# Designing a minibinder for a gammaproteobacterial toxin

The target is a toxin from Gammaproteobacteria, possibly a single domain of it.

Target sequence: MEGDGNDQLIAASFSKFSLLNGNTGNDIIILGGYQNHFKGGNGIDSFLINNNVIDCYIDDISQEDNIVLGDIDWNKLWFERSGYDLKISHIRFPQNTGEQATFEHIGSTTFTDYFNGNQAKIVYRND

Starting binder sequence: STFTLTLYVKGLNRAEMIELAKEIAKAFLEGNGYKLDDHVTVRANDDDDDDEDEVEFEFSNDPGHVKVTLIIV

Predicted starting complex, target first:
């Protein structure tokens, strides 16, 4: 019996300016880091937004893919359309006790061309 | 059960906001163990003034209820 080549890609929270590609198969891509670019590649891919995301880009979102809202506060989400792009922003929990209490730390994920025929499904934290 | 979600939106037109709220409500109910079908009932608050900066949607698929409030920023 042949598997479908599903991969799990995990971006480290300290990663930056990198490109991560799932290639073929139905991949689970755990987003994270700063100014990282992700591609799901061929197949039905799932992009997990979590507390480790600072500023991430998905360059090849498609309507068959899933946007997974993981371990984040669903009552503190921003959804912005800019051109054809969708930007989802969430509150990041501070890890430094010296950080300012007046402003929340924001993580953002941009799905390029989402509104240009690439409206992936938004799903809740799949186990 | 009744669930309440508050989301912030920017740059979306009314059709996009309705679709977003519907997708989020369905996803939230499914993640909490409700099996949804095509018969989800959608109600929108349509008594807004011109300067309203929020829109409410209520989604029902008995027994699950989700109230989604969109705050326009």
């Amino acid at each position: 019996m042949e598997g479908d080549g599903n991969d799990q890609l995990i971006a480290a929270s300290f990663s930056k300016f990198s490109l991560l590609n799932g290639n073929t198969g139905n991949d689970i891509i755990i987003l994270g880091g700063y100014q990282n670019h992700f591609k799901g590649g061929n197949g039905i891919d799932s992009f997990l937004i979590n507390n480790n995301v600072i500023d991430c880009y998905i360059d090849d979102i498609s309507q068959e893919d899933n946007i997974v809202l993981g371990d984040i506060d669903w009552n503190k989400l921003w959804f912005e359309r800019s051109g054809y792009d969708l930007k989802i922003s969430h509150i990041r929990f501070p890890q430094n006790t010296g950080e300012q209490a007046t402003f929340e730390h924001i993580g953002s994920t941009t799905f390029t061309d989402y509104f240009n025929g690439n409206q992936a499904k938004i799903v809740y934290r799949n186990d | 059960s009744t669930f309440t979600l508050t989301l912030y939106v920017k740059g979306l037109n009314r059709a996009e906001m309705i679709e977003l709220a519907k997708e989020i409500a369905k996803a939230f109910l499914e993640g909490n163990g409700y099996k949804l079908d095509d018969h989800v009932t959608v109600r929108a608050n349509d008594d807004d003034d011109d300067d309203e900066d929020e829109v409410e949607f209520e989604f029902s698929n008995d027994p699950g209820h989700v109230k989604v409030t969109l705050i326009i920023v």

All structures and effects on binding described here are computed, so they are presumably reasonable guesses rather than measured results.

## 1. What does Leu7→Tyr + Val73→Leu do?

Leu7, on the binder's first strand, rests against the target's Leu77 and Phe79, while Val73 has no lasting contact. The variant is predicted to bind much more weakly, and the starting design remains the current lead. No reliable pose emerges. Tyrosine may be too bulky and polar for this hydrophobic spot, though the two changes cannot be separated.

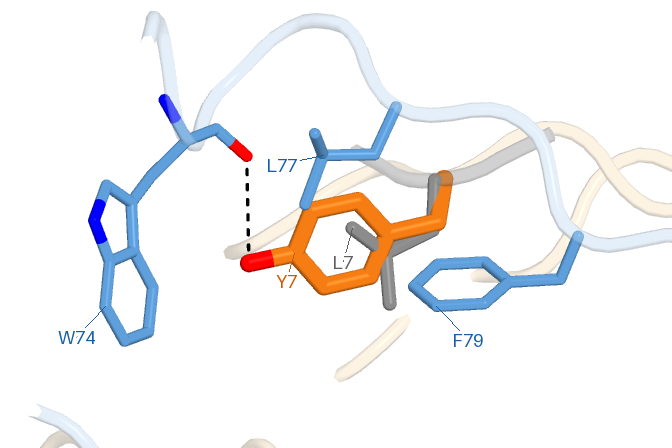
Leu7→Tyr beside Trp74, Leu77 and Phe79, with the old side chain in gray, the new one in orange and target residues in blue. Here and below, any dashes link polar atoms that lie close in one sampled model; the text goes by what most predictions agree on, which may be fewer bonds.

## 2. How does Leu5→Thr + Ile24→Phe fare?

Leu5, on the same strand, touches the target's Trp74, and Ile24, on the first helix, touches Trp74 and Ile122. The modelled interface deteriorates, so the pair is dropped. Thr5 trades its packing for a hydrogen bond to the target's Asn75. Phe24 reaches Leu69, Trp74, Leu77 and Phe79 but leaves Ile122. These new contacts apparently do not repay the lost hydrophobic fit.

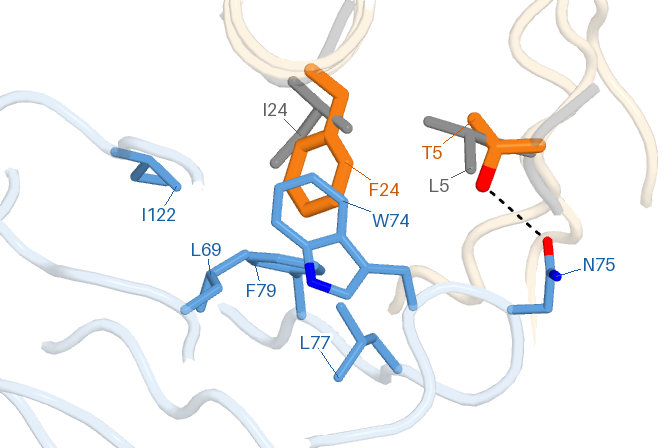
Leu5→Thr and Ile24→Phe with target residues Leu69, Trp74, Asn75, Leu77, Phe79 and Ile122.

## 3. What follows from Val9→Ala + Gly11→Ala + Phe28→Val?

Val9 and Gly11 only graze the target's Phe79 and Arg81, respectively, while the helix residue Phe28 lies against Trp74 and Tyr124. The changes are computed to be strongly unfavorable and are discarded. The model cannot place this binder with confidence. Losing the aromatic ring is a plausible cause, but either alanine could also disturb the fold.

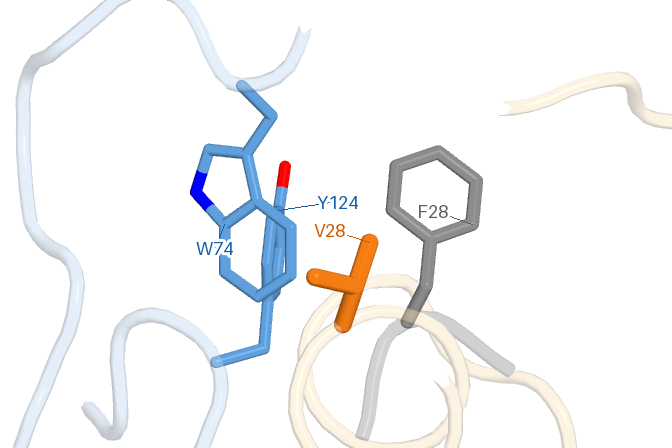
Phe28→Val, laid onto the earlier pose, near target residues Trp74 and Tyr124.

## 4. What happens with Glu30→Val + Gly31→Lys?

Farther along the helix, Glu30 has no steady partner and Gly31 just brushes the target's Tyr124. This pair is predicted to improve binding and becomes the current lead. Lys31 packs against the target's Trp74 and Tyr124 and forms a salt bridge with Asp71, while Val30 skims Tyr124. Lysine's long aliphatic stem suits aromatic faces, making it the likelier contributor, although neither change is tried alone.

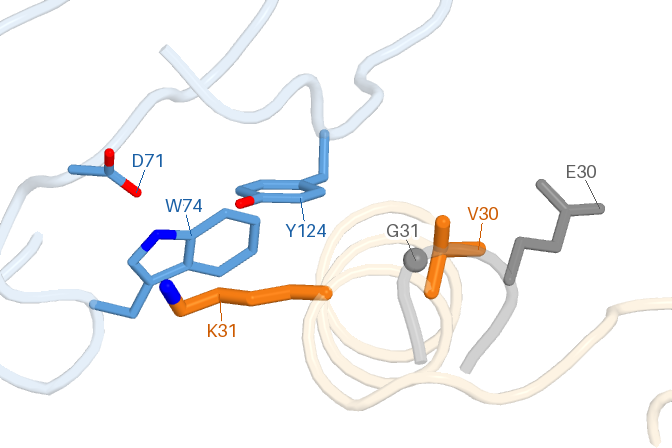
Glu30→Val and Gly31→Lys with target residues Asp71, Trp74 and Tyr124.

## 5. What is the effect of Leu12→Asn + Ala27→Glu?

In the current lead, the loop residue Leu12 lightly touches the target's Phe79 and Arg81, and Ala27 nestles against Trp74 and Val123. Binding is predicted to diminish sharply, so neither change stays. No dependable complex is found. Both changes add polarity, and glutamate may be especially costly where it pushes a charge against hydrophobic residues.

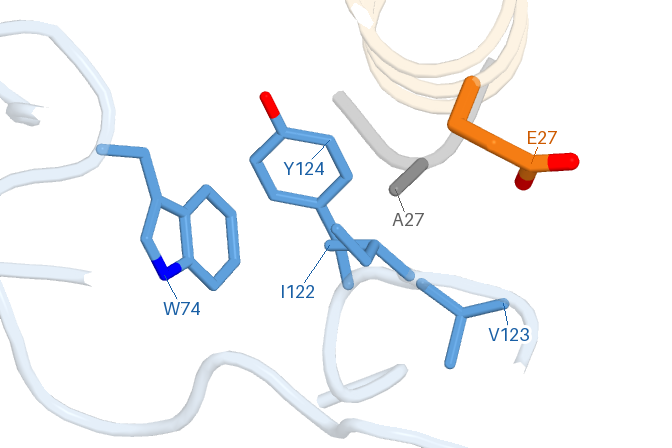
Ala27→Glu among target residues Trp74, Ile122, Val123 and Tyr124.

## 6. How does the interface respond to Tyr8→Ile + Ile24→Glu?

Tyr8 pairs its backbone with the target's Leu77 and Phe79 and lays its ring on Trp78. Ile24 contacts Trp74, Phe79 and Ile122. The modelled interface deteriorates severely, and the current lead stands. With no trustworthy pose to inspect, the suspects are the missing ring and a carboxylate buried in a nonpolar patch.

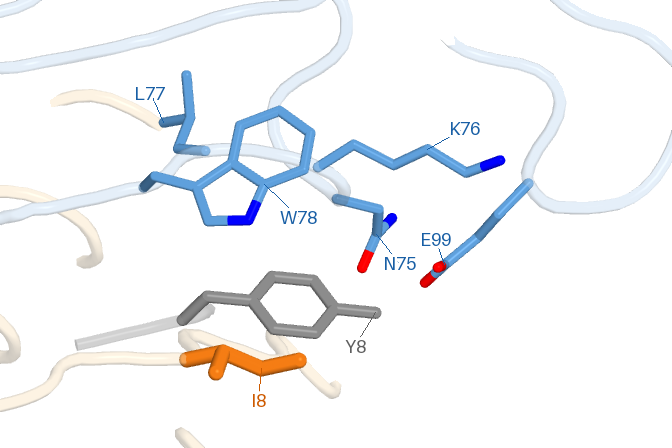
Tyr8→Ile, laid onto the earlier pose, near target residues Lys76, Leu77 and Trp78.

## 7. What comes of Leu5→Ala + Val30→Ile?

Leu5 leans on the target's Trp74, and Val30 sits at the fringe of Tyr124. The pair is predicted to impair binding greatly and is set aside. Neither new residue holds a steady contact, and the binder's Lys31 also slips off Trp74. Alanine is probably too short to cover that tryptophan.

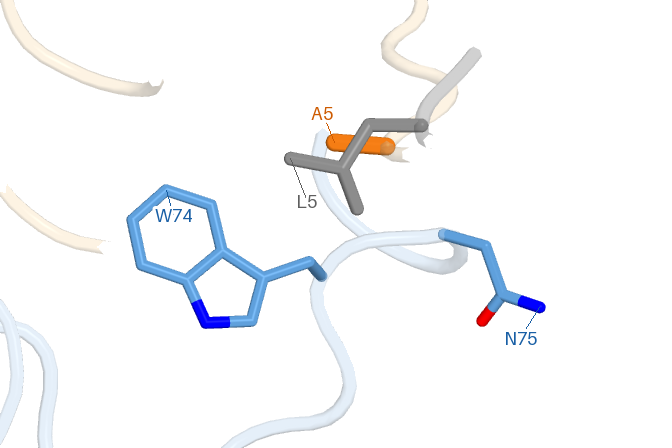
Leu5→Ala near target residues Trp74 and Asn75.

## 8. What does Leu20→Ile + Asn45→Lys + Val73→Gln bring?

Leu20, on the helix, packs against the target's Phe79, while the binder's loop residues Asn45 and Val73 have no stable partners. The variant is predicted to bind more tightly and takes over as the current lead. Ile20 keeps Phe79, Gln73 grazes Trp78, and Lys45 makes no steady contact. The binder's Glu23 now also packs against the target's Ile122. The helix may seat better, but these modest differences do not reveal which change matters.

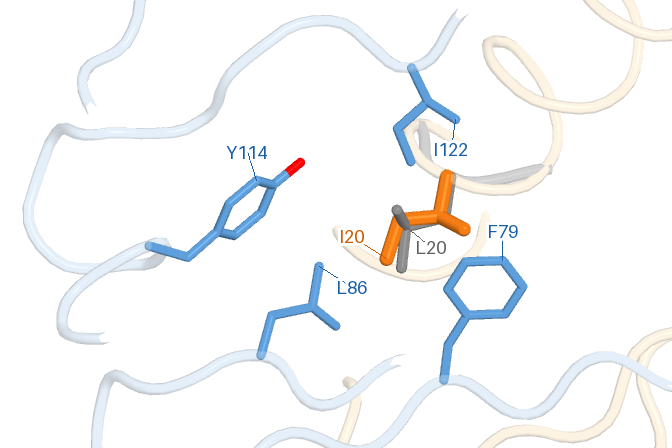
Leu20→Ile with target residues Phe79, Leu86, Tyr114 and Ile122.

## 9. Where does Ala27→Phe + Lys31→Asn take the design?

Ala27 touches the target's Trp74 and Val123, and Lys31 lies along Trp74 and Tyr124. Predicted binding is far weaker, and the current lead is unchanged. The model settles on no convincing pose. Phenylalanine, like glutamate earlier, may not fit the space alanine occupies, and asparagine lacks lysine's reach.

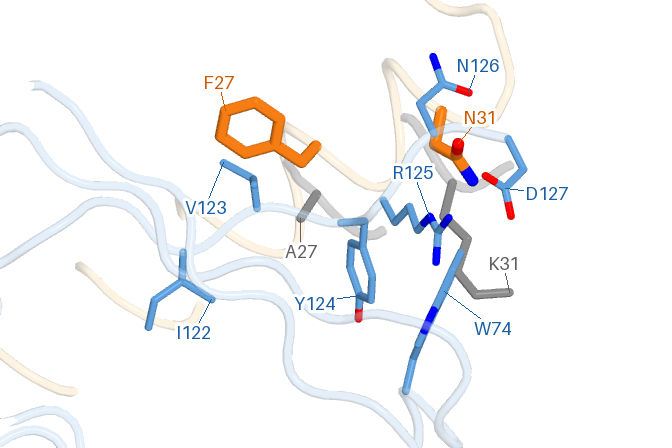
Ala27→Phe and Lys31→Asn near target residues Trp74, Val123 and Tyr124.

## 10. How does Leu7→Val + Glu23→Val turn out?

Leu7 contacts the target's Leu77 and Phe79. Glu23 packs against the target's Ile122 and accepts a hydrogen bond from its backbone. The combination is computed to be highly unfavorable and is not kept. Both valines retain the packing partners, but the hydrogen bond disappears. That loss may loosen the helix, and the shorter Val7 may fill its site less well.

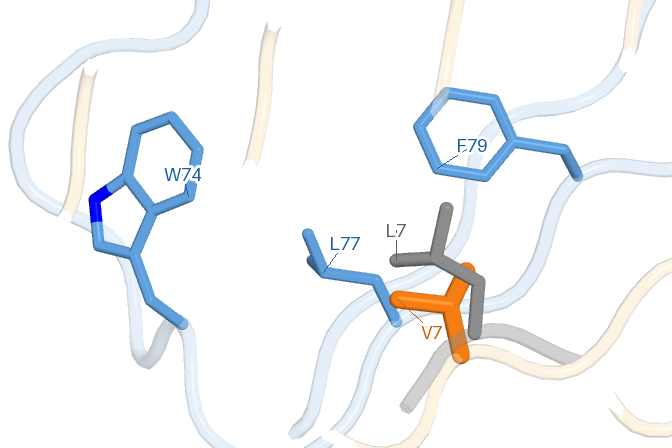
Leu7→Val beside target residues Trp74, Leu77 and Phe79.

## 11. What results from Thr6→Tyr + Glu23→Met?

Thr6 makes a backbone hydrogen bond to the target's Asn75, and Glu23 bonds to and packs against Ile122. The changes are predicted to diminish binding, so the current lead holds. Tyr6 preserves its backbone bond, but the binder's Leu5 loses the target's Trp74. Met23 packs against Lys121 and Ile122 without the hydrogen bond, again suggesting that packing cannot replace this polar anchor.

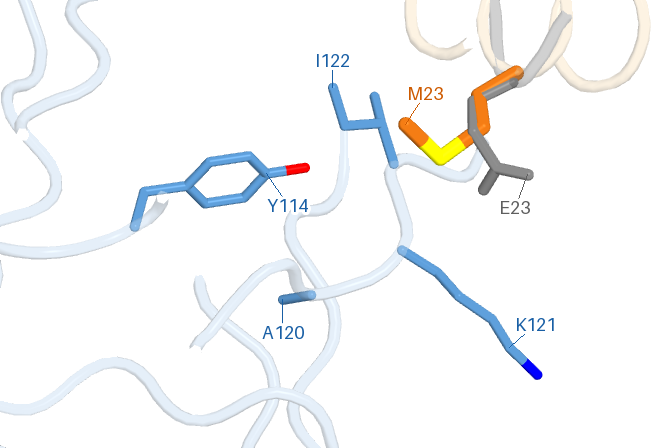
Glu23→Met near target residues Tyr114, Lys121 and Ile122.

## 12. What does Leu5→Phe + Tyr8→Arg + Glu16→Ala do to binding?

Leu5 covers the target's Trp74, while Tyr8 pairs with the target strand and touches Trp78. Glu16 forms a salt bridge with the target's Arg81 and contacts Phe115. This variant is predicted to bind far more weakly and is abandoned. Its placement is uncertain. Removing the salt bridge, replacing the tyrosine ring and enlarging residue 5 could each contribute.

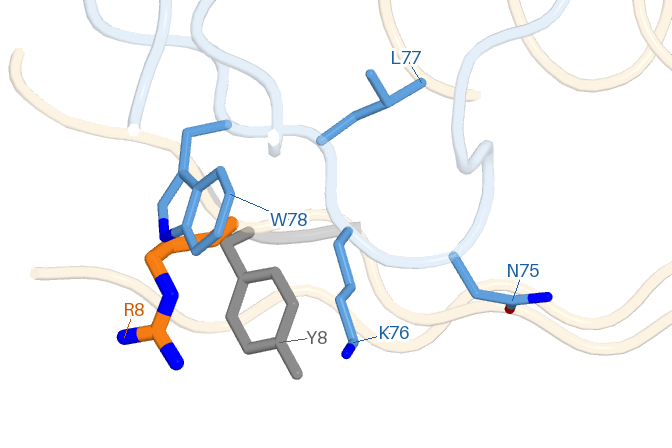
Tyr8→Arg, laid onto the earlier pose, near target residues Lys76, Leu77 and Trp78.

## 13. What about Lys10→Val + Lys31→Val?

Lys10 makes backbone hydrogen bonds with the target's Phe79 and Arg81 and lies against Glu80. Lys31 spans Trp74 and Tyr124. The modelled interface deteriorates drastically, and both lysines stay. No credible pose is obtained. Valine can still pair its backbone, so the likelier problem is lost length and positive charge at one or both sites.

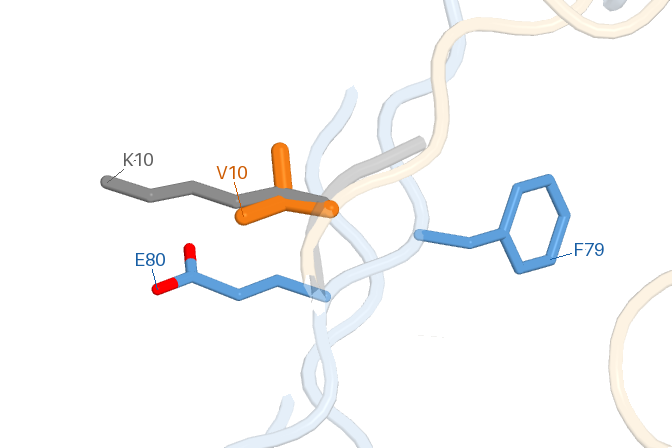
Lys10→Val near target residues Phe79 and Glu80.

## 14. What is the outcome of Ile24→Val + Val40→Leu?

In the current lead, Ile24 touches the target's Trp74 and Phe79, and Val40 sits in a binder loop without steady target contact. The pair is predicted to boost binding and becomes the current lead. Val24 keeps both partners and also meets Ile122, so a smaller hydrophobic side chain may let the helix settle more snugly. Leu40 makes no lasting contact, though it could help indirectly.

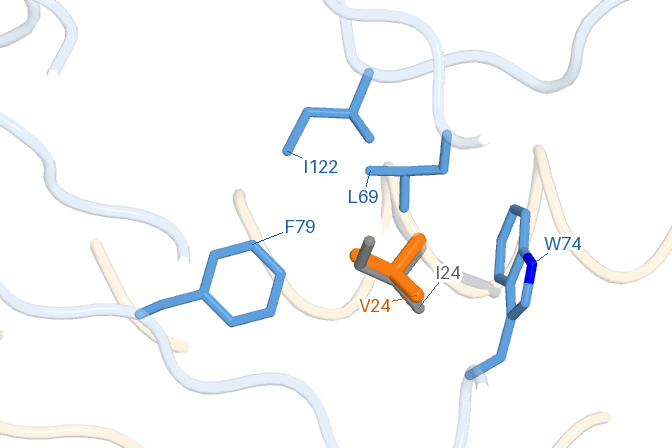
Ile24→Val among target residues Leu69, Trp74, Phe79 and Ile122.

## 15. How does Glu23→Val + Val24→Lys play out?

Glu23 bonds to the backbone of the target's Ile122, and Val24 sits among Trp74, Phe79 and Ile122. The changes are predicted to impair binding severely and are rejected. The binder shifts. Val23 packs against Trp74, Ile122 and Val123, while Lys24 touches Trp74 and bonds to its backbone. On the binder's strand, Leu5, Thr6 and Leu7 lose the target's Trp74, Asn75 and Leu77, respectively. Burying a charge while removing the polar anchor probably drives the rearrangement.

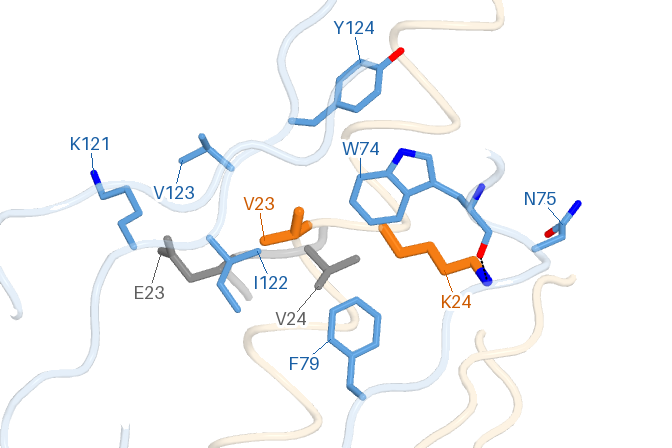
Glu23→Val and Val24→Lys near target residues Trp74, Phe79, Ile122 and Val123.

## 16. What happens with Lys10→Arg + Lys31→Arg?

Lys10 pairs with the target strand and touches Glu80, while Lys31 rests on the target's Trp74 and Tyr124. Predicted binding is essentially unchanged, so the current lead keeps its lysines. The arginines reproduce these contacts, which suggests that either long, positive side chain can serve at both positions.

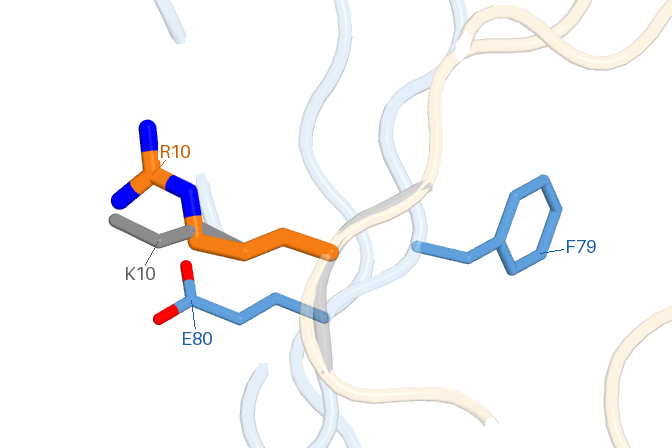
Lys10→Arg near target residues Phe79 and Glu80.

## 17. What is the effect of Val9→Ala + Ile20→Leu + Lys31→Val?

Val9 brushes the target's Phe79, Ile20 packs against it, and Lys31 covers Trp74 and Tyr124. The set is computed to be very unfavorable and is not adopted. Ala9 still grazes Phe79, and Leu20 adds the target's Leu86. Val31 keeps only Tyr124, and the binder's Leu5 and Val24 also come away from Trp74. Uncovering this tryptophan is a likely cause, though no single change can be blamed.

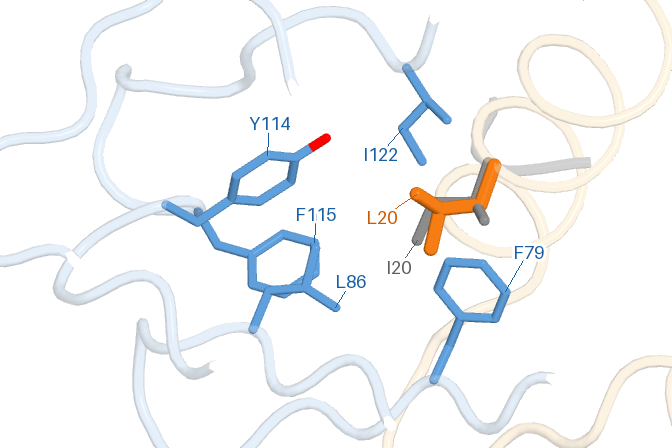
Ile20→Leu with target residues Phe79, Leu86, Phe115 and Ile122.

## The resulting design

The best design overall comes from trial 14 and carries Leu20→Ile + Ile24→Val + Glu30→Val + Gly31→Lys + Val40→Leu + Asn45→Lys + Val73→Gln. It is predicted to bind much more tightly than the starting design, with a confidently modelled interface.

Final binder sequence: STFTLTLYVKGLNRAEMIEIAKEVAKAFLVKNGYKLDDHLTVRAKDDDDDDEDEVEFEFSNDPGHVKVTLIIQ

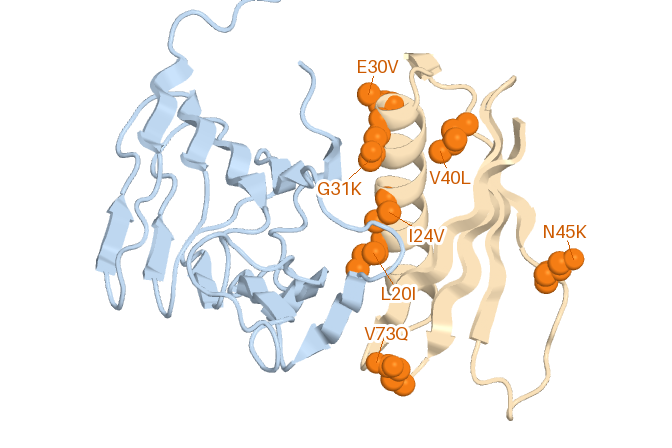
The final complex, with the target in pale blue, the binder in pale orange and side chains that differ from the start as orange spheres.

## What this target wants from a binder

The predictions favor a strand and a helix working together, although every trial combines changes, so individual preferences are inferences. The binder's strand pairs with the target's through the backbones of residues 6, 8 and 10. Its favored side chains are leucine at 5 and 7 for the target's Trp74, Leu77 and Phe79, tyrosine at 8 for Trp78, and lysine or arginine at 10 beside Glu80.

On the helix, the predictions favor compact hydrophobic residues: Ile20 against the target's Phe79, Val24 among Trp74, Phe79 and Ile122, and Ala27 against Trp74, Val123 and Tyr124. The binder's Phe28 and a long, positive residue at 31 complete the cover over Trp74. Two binder glutamates supply polar anchors, Glu16 to the target's Arg81 and Glu23 to the backbone of Ile122.

The predictions disfavor charge or extra bulk at binder positions 24 and 27, short replacements for the lysines at 10 and 31, and purely hydrophobic residues at 23. They also argue against resizing the leucines at 5 and 7 or otherwise exposing the target's Trp74.